# Side-chain replacements in a nucleotidyltransferase minibinder

The target is a nucleotidyltransferase: MERLRQRYEDAKRALKTLEEVINEPYSLVVRDATIQRFEYTFEAVWKFLREYLRNKEGIICNSPKSCFRETFGLGFLKEEEAAEFLEMTDRRNETSHTYKEEVAQLIYSKTKGYFFLMQNLVNKLVDKL

The starting minibinder is: SINFTDEEGRALIELLRPALRKIETKGQRRRMMAQFRRAAGRGASLSELANILRAYYRIFASP

Backbone model:
């Protein structure tokens, strides 16, 4: 239970930092910060989800995609939401390639939508506690 | 309860069978089948049941 609470607090804090940057006017510095905050927010959110699934559902999943698929199977994500989380995982895995302009712009262009998806998932999981 | 003919039920499964082989664990397959059976027990239409299977195909068959 305390590990789950810690994971939630980490996810909540990370989401707050991402929220603070997604509405800033565009600049290369803002874009870099947005991608960095997306990266660690994604990590915090899926690790919270992993702990929730282990602790509350008795489900073991060891990758972001496996956790999102399990979440879909439980009925906690609609089809379109689950598909977006799978796509989001691909964008997270590409954050090491943001020295390529096209990669950086792609990730940046999607991050605001990803923020809302992650915030909604975290809120839904907390409501089930 | 399901009101499909045997042929309708088999046709639905065969259309989606290649994708369903991508579901990697028995637990995941059990949960999909449980969702399908619950919907059938509520009297879901053939279209609604097919949508459950299509959704599973999309989510589990994608890379």

All structures and outcomes here are computed rather than measured, with each effect drawn from a comparison of predicted interfaces.

1. L16A gives a better predicted binder than the starting design, our first reference. Position 16 lies in the binder's first helix, where neither leucine nor the smaller alanine keeps in contact with the target, so the contacts do not explain the gain. The replacement carries forward, and this candidate becomes the reference.

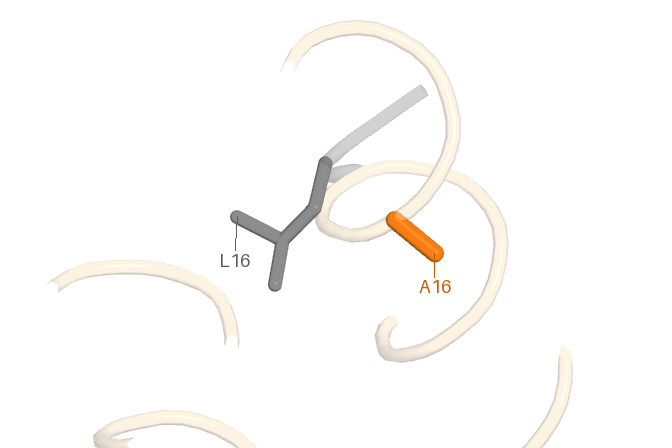
L16A, with the old side chain in gray and the new in orange; target residues, blue in these close-ups, are too distant to appear here. Here and below, any dashes link polar atoms that lie close in one sampled model; a bond that most other predictions lack is treated as absent in the text.

2. F60L is computed to be strongly unfavorable. In the binder's third helix, phenylalanine rests against target R69 and F72. Leucine keeps only R69, and binder S62 loses a hydrogen bond to that arginine. New contacts form elsewhere, but they apparently cannot make up for the broad aromatic ring.

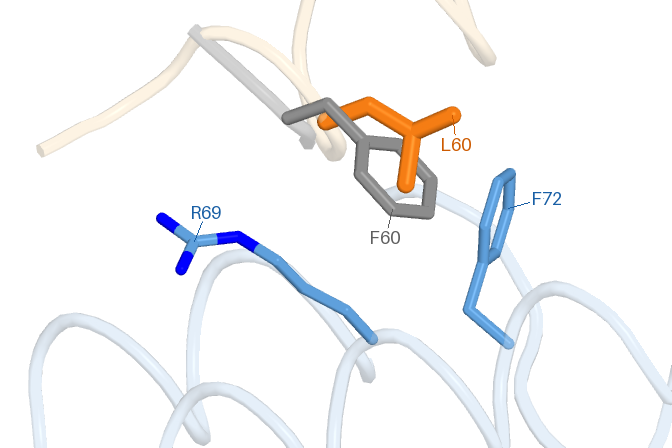
F60L beside target R69 and F72.

3. R31K makes a much poorer predicted binder. This arginine in the second helix forms a salt bridge with target E70 and lies against target L74. Lysine preserves the bridge but loses L74, while binder Q28 stops packing against E70. Arginine's longer reach and flat tip probably offer something that charge alone does not.

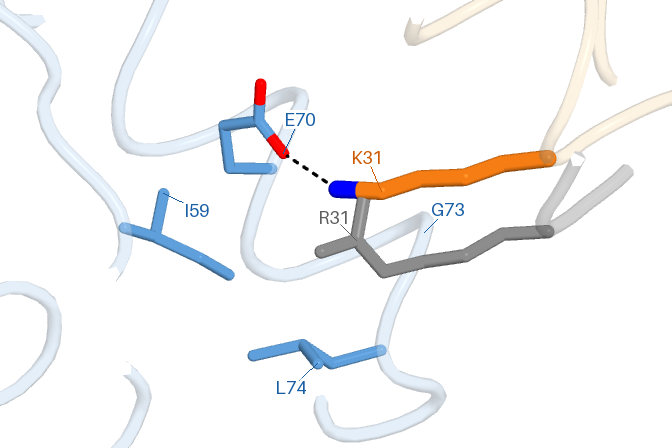
R31K among target I59, E70, G73 and L74.

4. Y56K is also computed to be highly unfavorable. The tyrosine, in the third helix, covers target F72 and G73, and with lysine there the binder cannot be placed reliably. Glycine leaves exposed backbone that a ring can lie across, and a flexible, charged chain is likely a poor substitute.

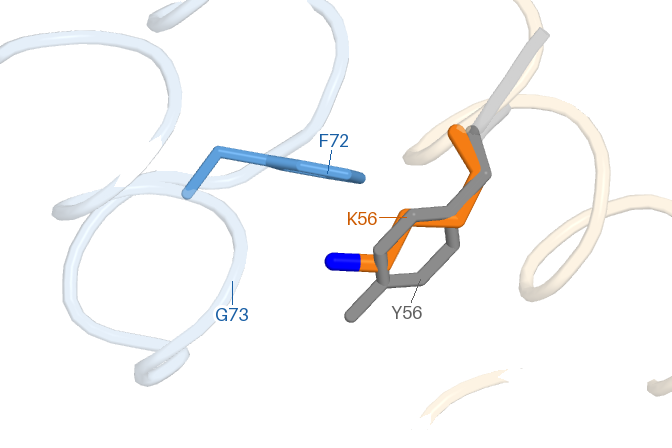
Y56K laid onto the reference pose, with target F72 and G73.

5. With L12R, the candidate is a far poorer predicted binder. This leucine in the first helix has no lasting contact with the target, yet replacing it leaves the binding arrangement uncertain. The contacts offer no explanation, though a charge in place of a nonpolar side chain might disturb the binder's own fold.

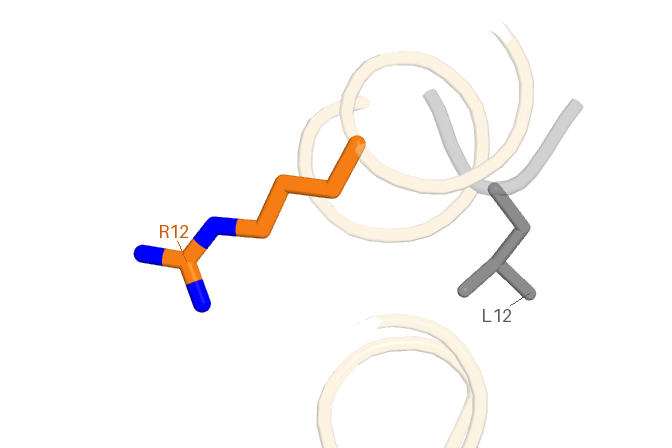
L12R laid onto the reference pose, with no target residue near enough to draw.

6. F60W is computed to be unfavorable. Tryptophan still touches target R69, but it gives up phenylalanine's contact with target F72, and binder S62 again loses a hydrogen bond to R69. Being aromatic is evidently not sufficient here, perhaps because the larger double ring fits less neatly.

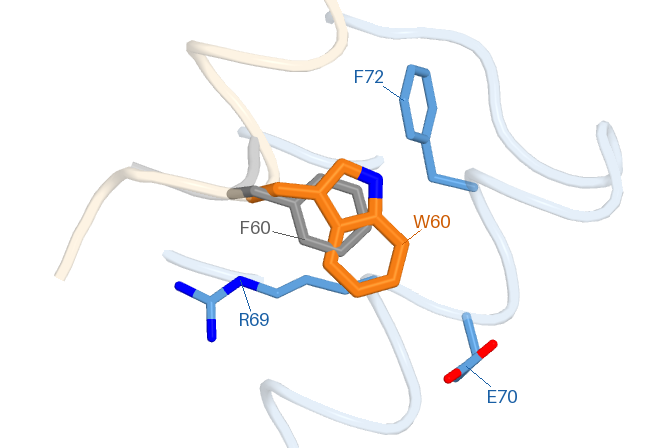
F60W near target R69, E70 and F72.

7. Y56F leaves predicted binding about unchanged. Phenylalanine covers target F72 and G73 as tyrosine does, suggesting that the ring matters more than its hydroxyl. Binder Q35 adds hydrogen bonds to the backbone of both residues, and binder R31 now touches G73, without a net benefit. The reference keeps its tyrosine.

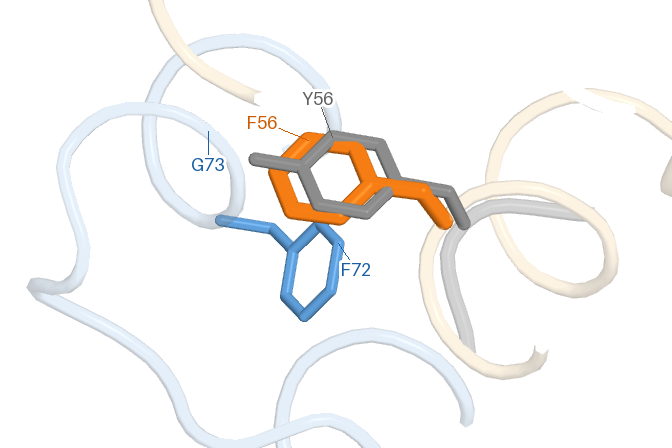
Y56F next to target F72 and G73.

8. Q28H yields a poorer predicted binder. At this site in the second helix, glutamine and histidine both lean on target E70 and hydrogen-bond to it. Binder R54 even gains a salt bridge with target E79, so the contacts leave the decline unexplained.

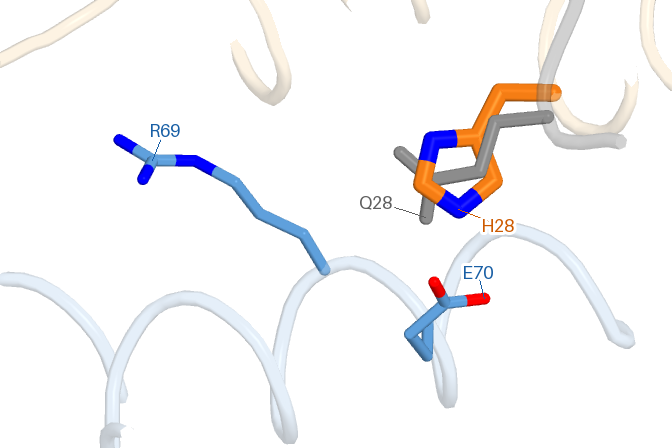
Q28H alongside target R69 and E70.

9. A19E+F36Y+Y56F is computed to be very unfavorable. Binder positions 19 and 36, in the first and second helices, make no consistent target contact before or after, and the ring at 56 stays on target F72 and G73. Binder Q28 loses its packing against target E70, while other contacts appear. Since Y56F alone is neutral, the cost probably comes from one of the other replacements or from the combination.

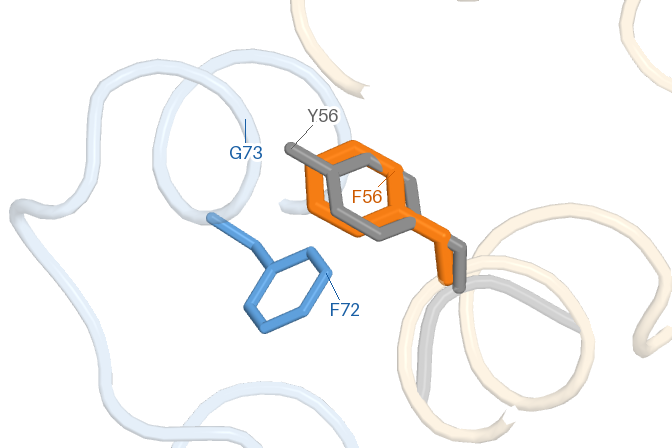
The Y56F replacement of this candidate, with target F72 and G73.

10. Q28Y+Y56L+I59D produces a much poorer predicted binder, with no dependable placement on the target. In the reference, binder I59 in the third helix nestles among target R69, F72, E79, A82 and A83. Aspartate would bring a negative charge into that partly nonpolar spot, close to E79. This is a plausible cause, but the glutamine facing target E70 and the ring over target G73 disappear too, so the effects cannot be separated.

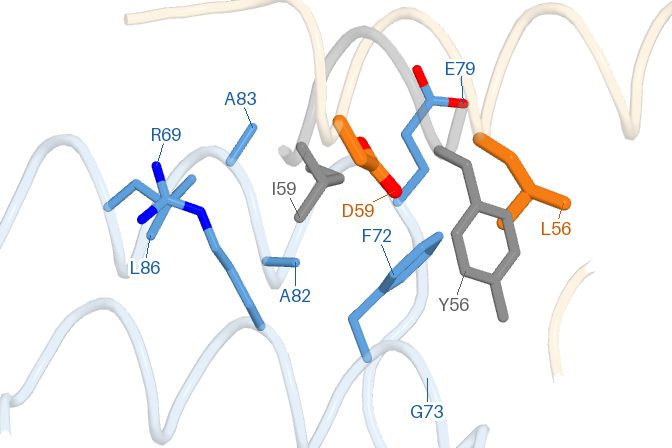
I59D and Y56L laid onto the reference pose, with target R69, F72, G73, E79, A82, A83 and L86.

11. F60M is computed to be unfavorable. Methionine, flexible and nonpolar, reaches both target R69 and F72, just as phenylalanine does, so no lost contact accounts for the result. Taken with leucine and tryptophan, it suggests that phenylalanine's particular shape suits this reference.

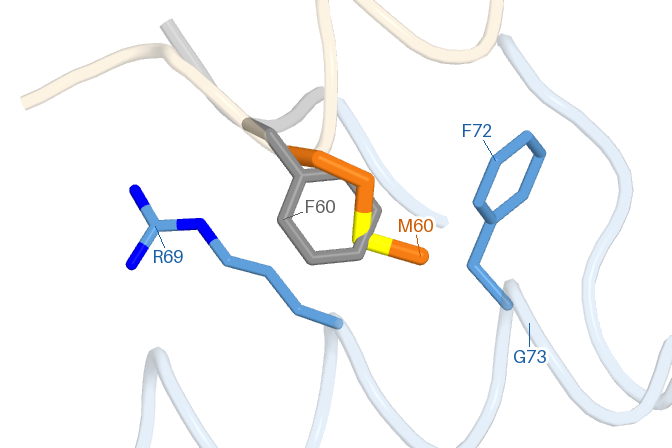
F60M with target R69, F72 and G73.

12. R31W+Y56F+I59Y is a far poorer predicted binder, and its position on the target is unresolved. Tryptophan cannot form arginine's salt bridge with target E70, and tyrosine may be too bulky for isoleucine's place beside target A82 and A83. Y56F is tolerated alone, but neither of the other replacements can be singled out.

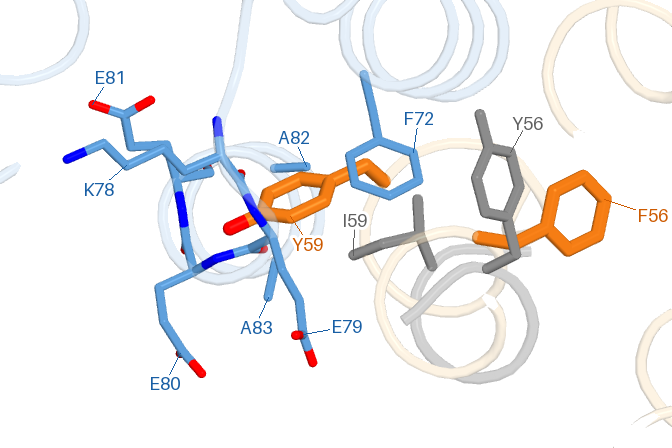
I59Y and Y56F laid onto the reference pose, with target F72 and K78 through A83.

13. Q28K is computed to be strongly unfavorable. Lysine stays against target E70 and trades glutamine's hydrogen bond for a salt bridge, while binder R54 gains one with target E79. However, binder R31 loses its contact with target L74. A second positive charge near E70 may displace that arginine, and the histidine result hints that glutamine's geometry also matters.

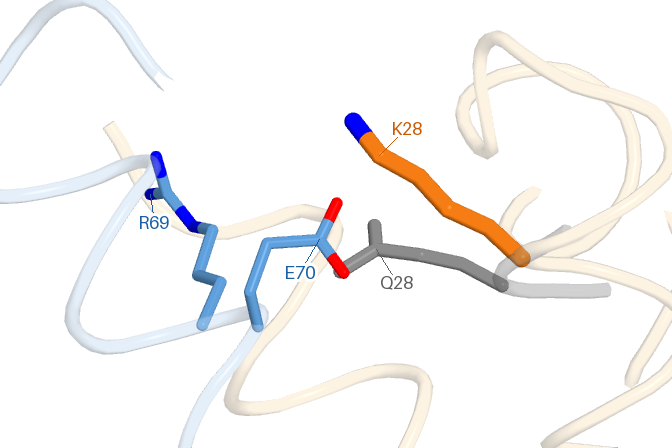
Q28K beside target R69 and E70.

14. E24L gives a much better predicted binder. Position 24 sits in a binder loop, and neither glutamate nor leucine holds a contact with the target. The only contact change is that binder Q28 no longer packs against target E70, which does not explain the gain. An effect on the loop's shape or the binder's charge is possible. This candidate, carrying L16A+E24L, becomes the reference.

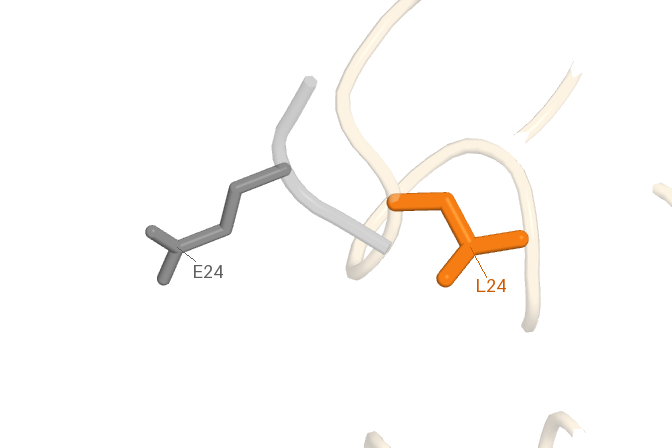
E24L, with no target residue close enough to be shown.

15. A16L+R58H+F60M is computed to be favorable. Position 16 returns to leucine, still without a stable target contact. In the third helix, histidine exchanges arginine's salt bridges with target E79 and E80 for a hydrogen bond to E79, and still rests against that residue. Methionine touches target R69 but loses F72. Both A16L and F60M run against earlier single results, so either histidine outweighs them or their effects depend on context. All three carry forward into the new reference.

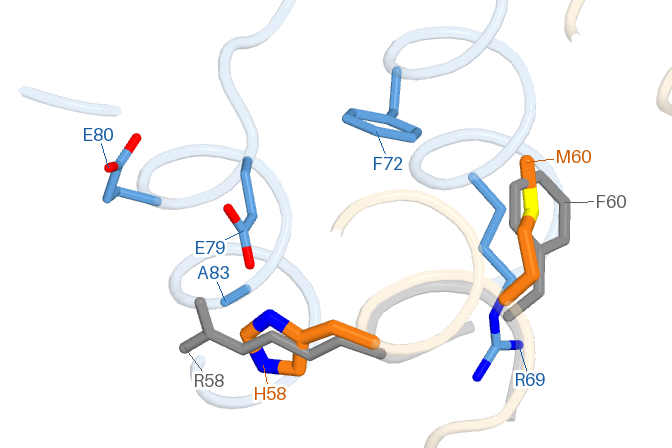
R58H and F60M among target R69, F72, E79, E80 and A83.

16. R31D makes a much poorer predicted binder, for which no trustworthy complex emerges. In the current reference, the arginine lies against target L74 without its earlier salt bridge to target E70. Aspartate is probably too short to keep that packing, and E70 may repel it.

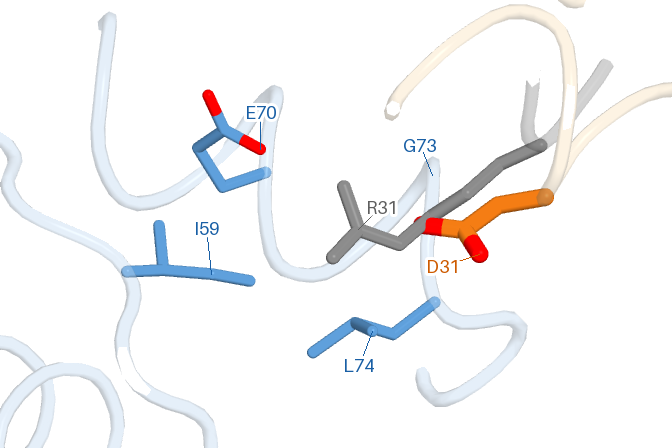
R31D with target I59, E70, G73 and L74.

17. A55L+I59L+P63Y is computed to be highly unfavorable, and the binder has no well-defined placement. In the reference, binder A55 in the third helix touches target E79, binder I59 sits among target residues including F72 and A82, and the terminal P63 makes a backbone hydrogen bond with target K65. Extra bulk, different branching or an altered tail could each spoil the fit, and this candidate cannot tell them apart.

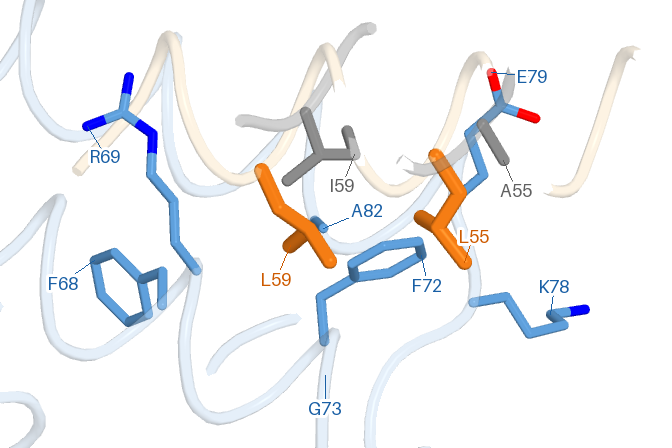
I59L and A55L laid onto the reference pose, with target residues including R69, F72, E79 and A82.

Candidate 15 is the best overall, a much better predicted binder than the starting design, with a confidently modelled interface. With position 16 back at leucine, its net changes are E24L+R58H+F60M.

Its sequence is: SINFTDEEGRALIELLRPALRKILTKGQRRRMMAQFRRAAGRGASLSELANILRAYYHIMASP

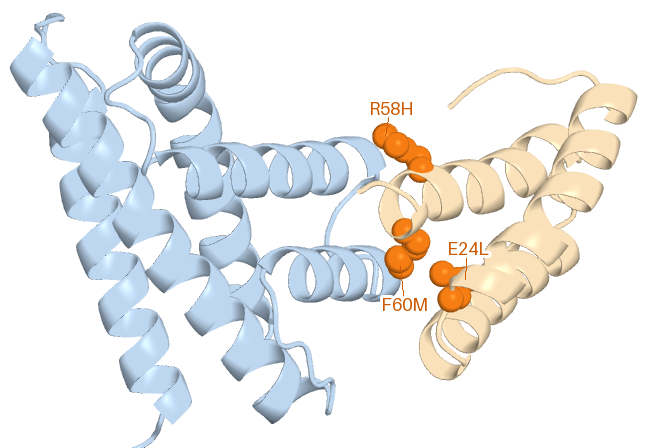
The whole final complex, with the target in pale blue, the binder in pale orange and the side chains that differ from the start as orange spheres.

For this target, the predictions favor a binder whose third helix lays nonpolar side chains around target F72. Binder position 56 suits a ring, either tyrosine or phenylalanine. Isoleucine at 59 makes the broadest contact and seems worth keeping, although it is only replaced in combinations. Position 60 packs against target R69, with phenylalanine preferred in single comparisons and methionine present in the best design.

Around that patch, the predictions favor glutamine at 28 to hydrogen-bond with target E70 and arginine at 31 to reach target L74. Binder R54, A55 and H58 meet target E79, while binder S62 and P63 hydrogen-bond to target R69 and K65, respectively. Away from the contacts, leucine is strongly preferred over glutamate at 24.

The predictions argue against lysine at binder positions 28, 31 or 56, histidine at 28, aspartate at 31, leucine or tryptophan at 60, and arginine at 12. They also caution against judging by contacts alone, since an added salt bridge can accompany a poorer predicted binder.